The starting design was a 120-residue nanobody (VHH) set against a mostly helical surface of farnesyl pyrophosphate synthase from Stomoxys calcitrans. All structures and binding outcomes here were computed predictions, and none was measured in an experiment.

Target sequence: MEMGRYFQVQDDYLDCFGDPKITGKIGTDIEENKCSWLAVECMNRANNEQKLTMLECYGKYDPKMIQRVKNLYKSLELPKLYTNYEEIIHTKIKRLISNQTSNDVPCNTLLLMLDNMYQRTH

Starting nanobody: QVQLQESGGGLVQAGGSLRLSCAASGRIYDDDLIAWFRQTPGKEREFVAAILLSTGGALYADSVKGRLTISRGNAKNTVSLQMNVLKPDDTAVYYCAALRIRGPPLDVYWGQGTQVTVSS

Backbone model:
């Protein structure tokens, strides 16, 4: 679940914090009430007042409520949590690919693919 | 465990377009990546594009950005590769793959390949 999971966490992060000019889309995970990586990590770290903010604002098609969720994510330092996660998982997957000995696995190509995933903006 | 079937290859003039399709069957997990690779004789398979079916998020090799688009197909576990402004250098056998990178050993499931030929 490592590479696909990494890709999924990146997608969830970019949905909220990606630059729409670069990603080519406006994220909707918050107002669509998606169980994103950001929402899960928020609820794991939030105090009771912050959890009430999520209950009030999450899953609403109101720009002010969407922004309150984004501001809460920032106040919990979830962007930093993401960059730390990315460094850890990138190193782990790189080791998994580099240690592979099977003839059926194109290790060099997978390492290049991993390089394209690292710090991707879209 | 996973079977992949490509279609849509053929001969096309430079500047033209083709749409490749890949149907995956068998056990597909949410965190499997479906990817396109291509290979010319005497070279290693080259990564082209990948998609995560659960999110629709896509990844592209630098050599194909802006010309190729990977997307989810209409049928379950189907992936499309739209190829535009084709160049002779795009001539290759195109393989669909399911990448299951969970831990050792790594699992890659390959389709049989479809030939794309771009004439000048």
């Amino acid at each position: 679940m490592e590479m696909g999971r990494y890709f999924q966490v990146q997608d969830d992060y970019l949905d909220c914090f990606g630059d729409p000019k670069i990603t080519g889309k406006i994220g909707t995970d918050i107002e669509e009430n998606k169980c994103s990586w950001l929402a899960v990590e928020c609820m794991n770290r939030a105090n009771n007042e912050q959890k009430l903010t999520m209950l009030e604002c999450y899953g609403k098609y109101d720009p002010k409520m969407i922004q309150r969720v984004k501001n809460l994510y920032k106040s919990l330092e979830l962007p930093k949590l993401y960059t730390n996660y990315e460094e850890i998982i990138h190193t782990k997957i790189k080791r998994l690919i580099s240690n592979q000995t099977s003839n059926d696995v194109p290790c060099n190509t997978l390492l290049l693919m991993l390089d394209n995933m690292y710090q991707r903006t879209h | 465990q996973v079977q992949l079937q490509e279609s849509g290859g053929g001969l096309v003039q430079a500047g033209g377009s083709l749409r490749l399709s890949c149907a995956a069957s068998g056990r597909i997990y949410d965190d499997d990546l479906i990817a396109w690779f291509r290979q010319t004789p005497g070279k290693e398979r080259e990564f082209v594009a990948a998609i995560l079916l659960s999110t629709g998020g896509a990844l592209y090799a630098d050599s194909v950005k802006g010309r190729l688009t990977i997307s989810r197909g209409n049928a379950k576990n189907t992936v499309s590769l739209q190829m535009n402004v084709l160049k002779p250098d795009d001539t290759a056998v195109y393989y669909c793959a399911a990448l299951r990178i969970r831990g050792p050993p790594l699992d890659v499931y390959w389709g049989q390949g479809t030939q794309v030929t771009v004439s000048s």

Numbering runs sequentially along each chain, without an antibody scheme. In CDR3, Ile101 made backbone hydrogen bonds with target Glu2 and Met3, while Leu106 lay among target Leu96, Ile97, Gln100 and Val105. Leu33 of CDR1 and Leu52 and Leu59 of CDR2 gathered around target Phe7. The framework also took part, with Phe37, Phe47 and Trp110 meeting target Thr109, Met113 and Pro106, respectively.

## Mutant 1: p.Ala50Val

Following p.Ala50Val, predicted binding to the target was enhanced. In CDR2, Ala50 had only grazed target Met113, whereas valine rested against both Met113 and Phe7, although binder Leu59 gave up its own Met113 contact. The extra methyl groups probably filled a nonpolar gap. This mutant became the running best.

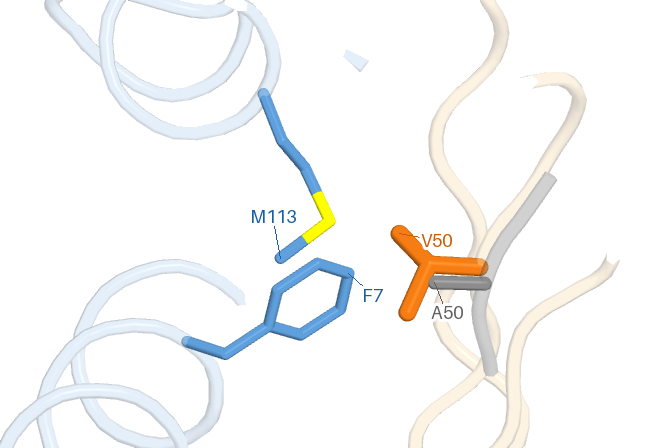
The p.Ala50Val change beside target Phe7 and Met113, with the old side chain gray, the new one orange and target residues blue. Each close-up shows one of several predicted models, with close polar atoms joined by dashes; the text counts only contacts that most of the models share.

## Mutant 2: p.Val50Ala/p.Ile101Leu/p.Pro105Gly

Under p.Val50Ala/p.Ile101Leu/p.Pro105Gly, modelled binding was far worse, and the nanobody could not be placed reliably. Alanine at 50 had been tolerated at the start, which casts suspicion on the CDR3 changes. Leucine may have fitted target Met3 and Leu110 less well than Ile101, or glycine may have loosened the loop.

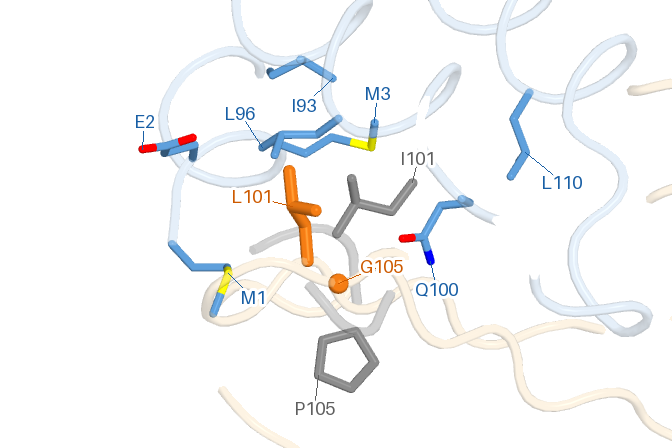
The p.Ile101Leu and p.Pro105Gly changes with target Met3, Gln100 and Leu110.

## Mutant 3: p.Arg102Phe/p.Leu106Ile

For the binder carrying p.Arg102Phe/p.Leu106Ile, predicted association was disfavored relative to the running best. In CDR3, Phe102 touched target Met1 as arginine had, but Ile106 lost leucine's contact with target Val105 and its backbone hydrogen bond to Gln100. Binder Thr55 also lost its hydrogen bond to target Asp11. The shifted branch at 106 was a plausible, though unisolated, cause.

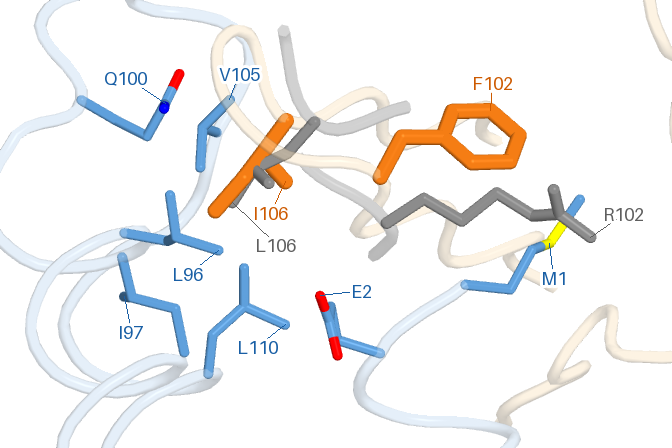
The p.Arg102Phe/p.Leu106Ile pair with target Met1, Gln100 and Val105.

## Mutant 4: p.Leu52Tyr/p.Ser54Leu

Following p.Leu52Tyr/p.Ser54Leu, computed binding was sharply reduced, leaving no dependable model of the complex. Binder Leu52 had sat against target Phe7 and Gln8, with Ser54 just brushing Gln8. Enlarging both side chains may have crowded CDR2 against that helix.

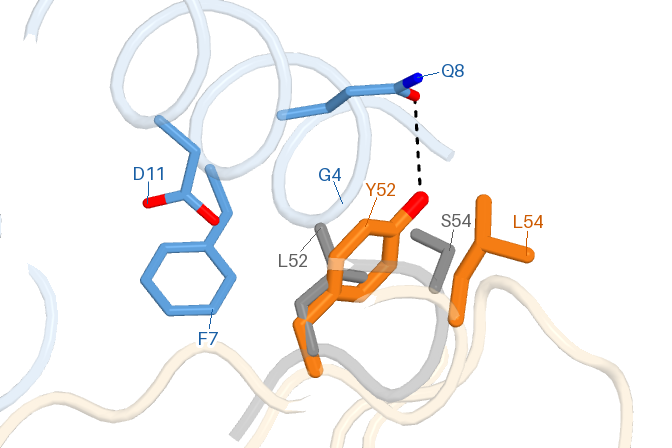
The p.Leu52Tyr/p.Ser54Leu pair with target Phe7, Gln8 and Asp11.

## Mutant 5: p.Leu52Phe/p.Leu59Gly

Under p.Leu52Phe/p.Leu59Gly, predicted binding was much worse, and no clear binding mode emerged. Glycine removed a CDR2 side chain that had spanned target Phe7, Asn116, Met117 and Arg120, while phenylalanine added bulk near target Gln8. Either lost packing or crowding could have been responsible.

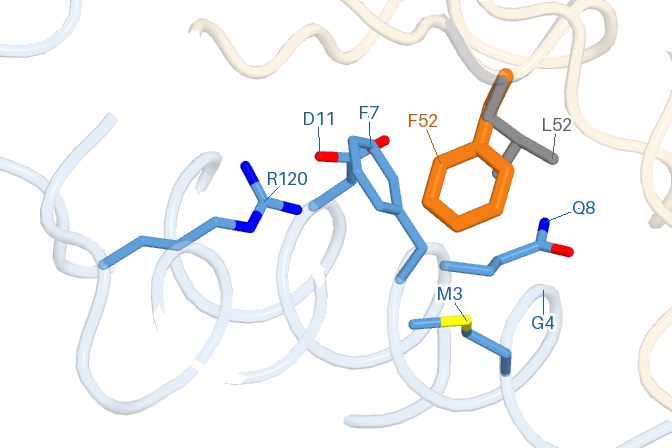
The p.Leu52Phe change laid onto the earlier design's pose, near target Phe7 and Gln8.

## Mutant 6: p.Thr55Ile

For the binder carrying p.Thr55Ile, modelled association was strongly disfavored, with no trustworthy placement. Isoleucine put hydrocarbon where a CDR2 hydroxyl had hydrogen-bonded to target Asp11. Mutant 3 had lost that bond and still docked, so nonpolar bulk beside the carboxylate probably added to the cost.

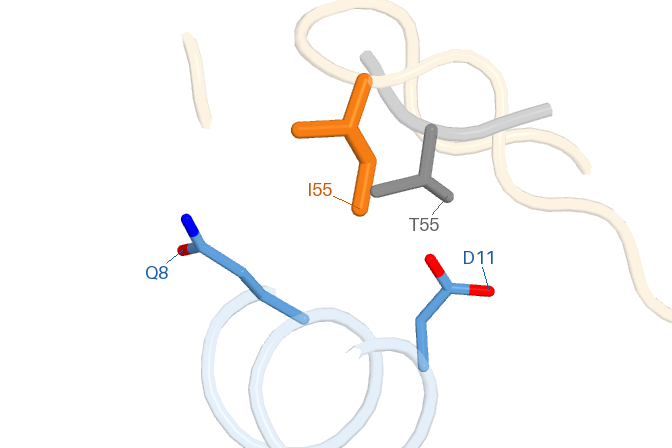
The p.Thr55Ile change with target Gln8 and Asp11.

## Mutant 7: p.Asp31Glu/p.Ile101Leu/p.Leu106Lys

Following p.Asp31Glu/p.Ile101Leu/p.Leu106Lys, expected binding was greatly reduced, and the nanobody's position became uncertain. Lysine would have brought a charge among target Leu96, Ile97 and Val105, where shedding water is costly. Reshaping binder residue 101, or lengthening residue 31 beside target Met1 and Gly4, could also have contributed.

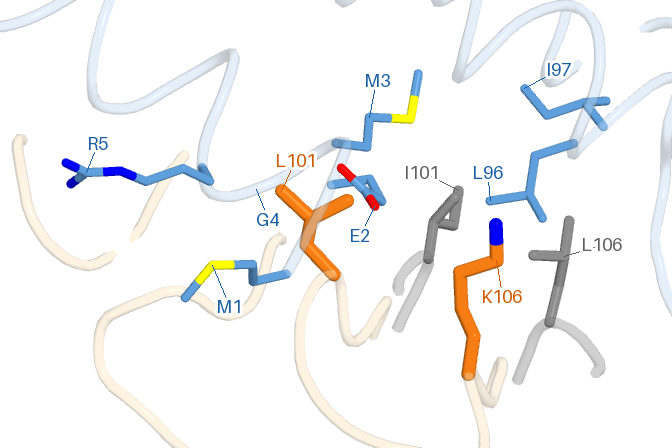
The p.Ile101Leu and p.Leu106Lys changes laid onto the earlier design's pose, with target Met3, Leu96 and Ile97.

## Mutant 8: p.Gly103Val/p.Pro105Ala

Under p.Gly103Val/p.Pro105Ala, predicted binding was better. In CDR3, Gly103 had hardly reached target Leu96, but valine leaned on target Lys92, presumably along its hydrocarbon stem. Binder residue 105 stayed peripheral. Contacts shifted elsewhere too: framework Glu44 gained a hydrogen bond to target Asn108, and binder Val50 left target Phe7. Added packing or a reshaped loop could explain the gain, and both changes were carried forward.

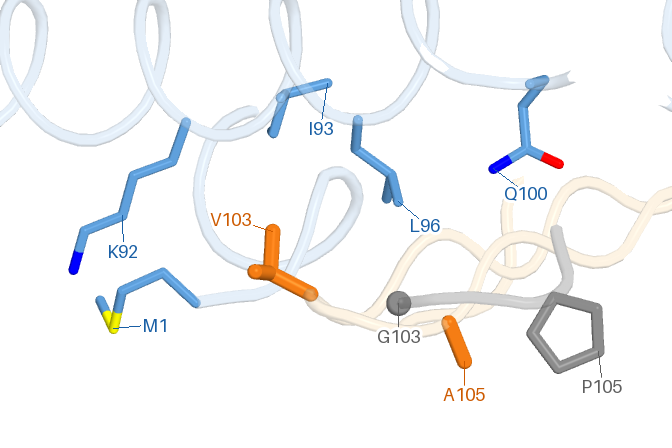
The p.Gly103Val/p.Pro105Ala pair with target Lys92, Leu96 and Gln100.

## Mutant 9: p.Ile101Thr

For the binder carrying p.Ile101Thr, computed association was disfavored relative to the running best. Isoleucine had met target Met3 through both backbone and side chain. Threonine still touched Met3, reached target Leu96 and hydrogen-bonded to the target backbone from Met1 to Met3. Those bonds apparently did not repay the loss of nonpolar bulk and the cost of taking a hydroxyl out of water.

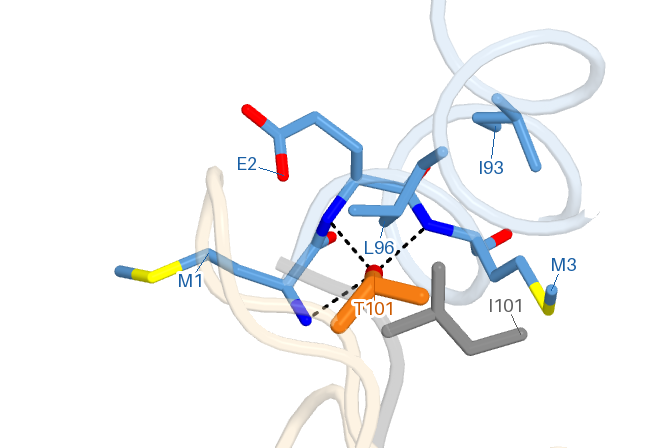
The p.Ile101Thr change with target Met1, Glu2, Met3 and Leu96.

## Mutant 10: p.Leu59Asp

Following p.Leu59Asp, predicted binding was severely reduced, and no convincing complex formed. Leucine had covered target Phe7, Asn116 and Met117. A short, charged side chain probably suited this largely hydrophobic patch poorly.

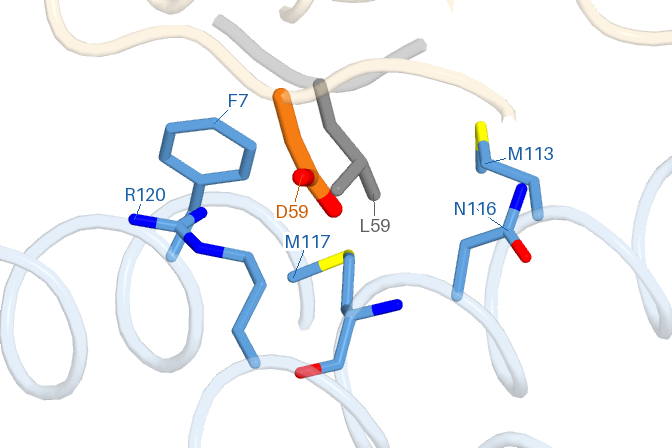
The p.Leu59Asp change with target Phe7, Asn116 and Met117.

## Mutant 11: p.Leu52Val/p.Leu59Phe/p.Arg102Tyr

Under p.Leu52Val/p.Leu59Phe/p.Arg102Tyr, modelled binding was far worse. Binder Val52 no longer reached target Gln8, Phe59 kept only target Met117, and Tyr102 found nothing steady to replace arginine's contact with target Glu2. The backbone bond between binder Ile101 and target Met3 also disappeared. Despite some new contacts elsewhere, the losses were widespread and could not be assigned to one change.

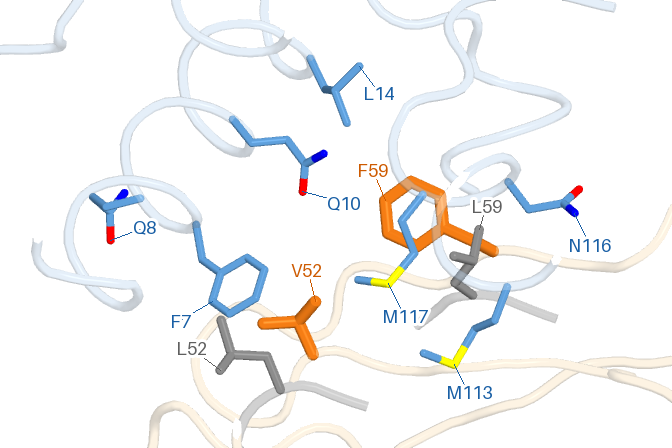
The p.Leu52Val and p.Leu59Phe changes with target Phe7, Gln8 and Met117.

## Mutant 12: p.Asp31Lys/p.Leu52Ile/p.Pro104Ala

For the binder carrying p.Asp31Lys/p.Leu52Ile/p.Pro104Ala, predicted association was heavily disfavored, and its orientation was unresolved. In CDR1, Asp31 had sat near the like charge of target Glu2, so lysine might have seemed helpful. Any benefit was perhaps outweighed by altered branching against target Phe7 and Gln8, or by a looser CDR3.

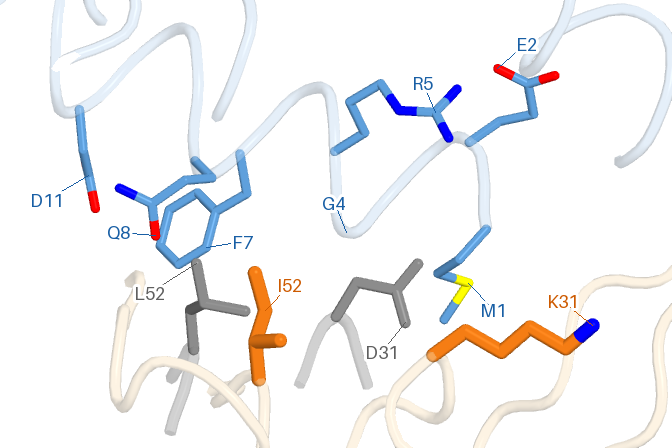
The p.Asp31Lys and p.Leu52Ile changes with target Glu2, Arg5, Phe7 and Gln8.

## Mutant 13: p.Leu33Phe/p.Ala58Met/p.Leu59Pro

Following p.Leu33Phe/p.Ala58Met/p.Leu59Pro, computed binding was enhanced. In CDR1, Phe33 kept target Met3 and Gly4 and exchanged Phe7 for Met113. In CDR2, Pro59 retained target Phe7 and Met117 but lost Asn116, and Met58 only skimmed the surface. Aromatic rings pack well against methionine, which made Phe33 an appealing explanation, though it was never tested alone. All three changes entered the running best.

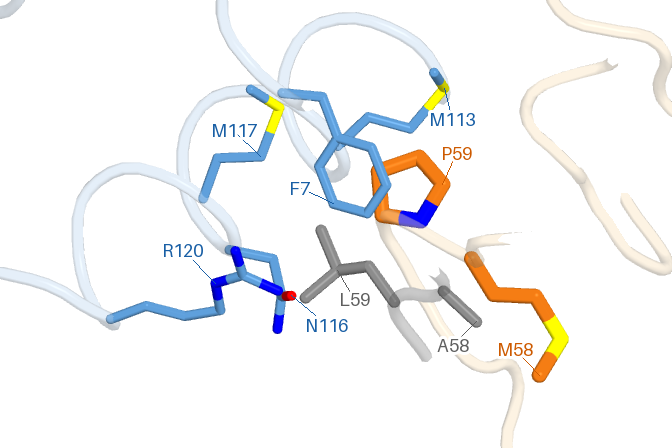
The p.Ala58Met and p.Leu59Pro changes with target Phe7, Met113 and Met117.

## Mutant 14: p.Val103Gly

Under p.Val103Gly, expected binding was much worse, with no reliable docking. By then, binder Val103 contacted target Met1, Lys92 and Ile93 and shared a backbone hydrogen bond with Met1. Glycine removed the side chain and probably freed the loop. Earlier designs had docked with glycine here, so the dependence on valine seemed to have arisen with the other changes.

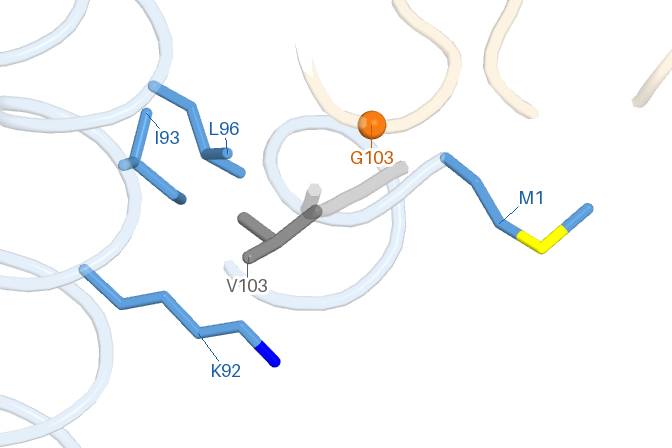
The p.Val103Gly change with target Met1, Lys92 and Ile93.

## Mutant 15: p.Asp31Lys/p.Ile101Leu

For the binder carrying p.Asp31Lys/p.Ile101Leu, modelled association was strongly disfavored, and the interface could not be defined. Binder Asp31 had touched target Glu2 and Gly4, while Ile101 fitted among target Met3, Ile93 and Leu110. Every mutant containing either change fared badly, but neither was tried alone, so the blame remained undivided.

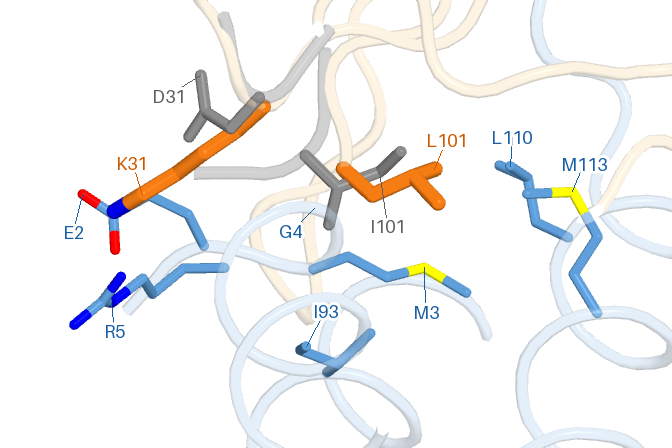
The p.Asp31Lys/p.Ile101Leu pair laid onto the earlier design's pose, with target Glu2, Met3 and Ile93.

## Mutant 16: p.Leu106Ser

Following p.Leu106Ser, predicted binding was greatly reduced, and no credible arrangement remained. Leucine had nestled among target Leu96, Ile97, Gln100, Val105 and Leu110. Small, polar serine presumably left that hollow unfilled, which pointed to Leu106 as a hydrophobic anchor for CDR3.

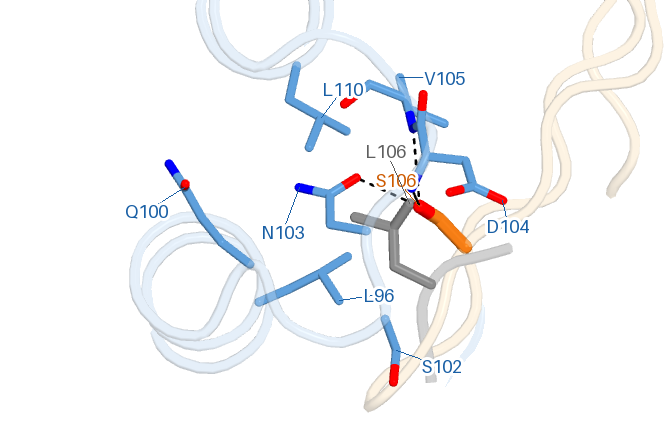
The p.Leu106Ser change with target Leu96, Gln100, Val105 and Leu110.

## Mutant 17: p.Val103Met/p.Val108Phe

Under p.Val103Met/p.Val108Phe, computed binding was far worse. Binder Met103 kept the backbone bond to target Met1 but traded Ile93 for Leu96, while Phe108 held target Pro106 and lost Val105. Binder Ile101 and Leu106 both came away from target Leu110, suggesting that the added bulk had shifted CDR3.

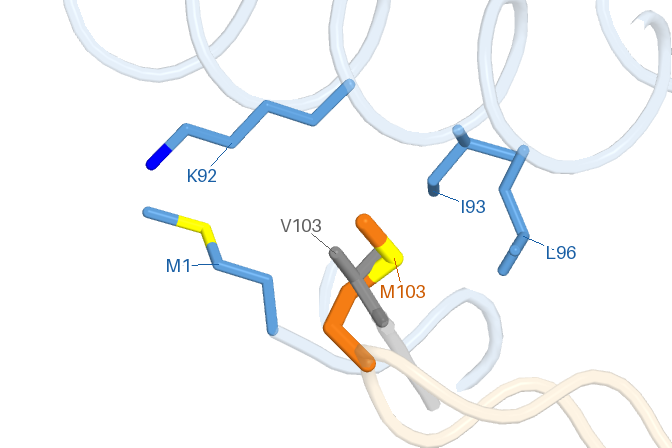
The p.Val103Met change with target Met1, Lys92, Ile93 and Leu96.

## The overall best and what the target wants

Mutant 13 was the overall best, with a confidently modelled interface and far better predicted binding than the start. It carried p.Leu33Phe/p.Ala50Val/p.Ala58Met/p.Leu59Pro/p.Gly103Val/p.Pro105Ala.

Final nanobody: QVQLQESGGGLVQAGGSLRLSCAASGRIYDDDFIAWFRQTPGKEREFVAVILLSTGGMPYADSVKGRLTISRGNAKNTVSLQMNVLKPDDTAVYYCAALRIRVPALDVYWGQGTQVTVSS

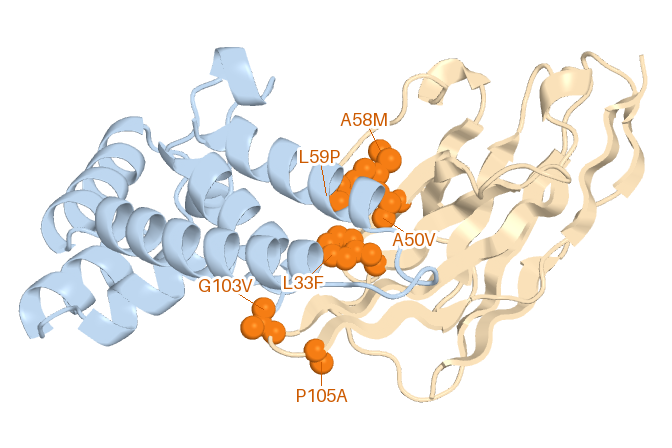
The whole final complex, with the target pale blue, the binder pale orange and side chains that differ from the start as orange spheres.

The predictions favored closely fitted aliphatic side chains in CDR3: Ile101 against target Met3, Ile93 and Leu110, Val103 against target Met1 and Lys92, and Leu106 in the hollow around target Ile97 and Val105. Backbone hydrogen bonds from binder residues 101 and 103 to target Met3 and Met1 accompanied that packing.

Around target Phe7, Met113 and Met117, they favored nonpolar cover from binder Val50 and Leu52, along with Phe33 and Pro59, which were only tested together with Met58. Framework Phe37, Phe47, Tyr60 and Trp110 extended the interface but were never varied. The edge near target Gln8 and Asp11 appeared to prefer small hydroxyl residues at binder positions 54 and 55.

Single changes argued against polar replacements at binder positions 101 and 106, aspartate at 59, isoleucine at 55 and a return to glycine at 103. Combined changes cast less certain doubt on leucine at 101, lysine at 31, phenylalanine at 108 and every replacement tried for Leu52. Overall, the predictions favored filling small nonpolar gaps while preserving the shape of the side chains that already anchored the nanobody.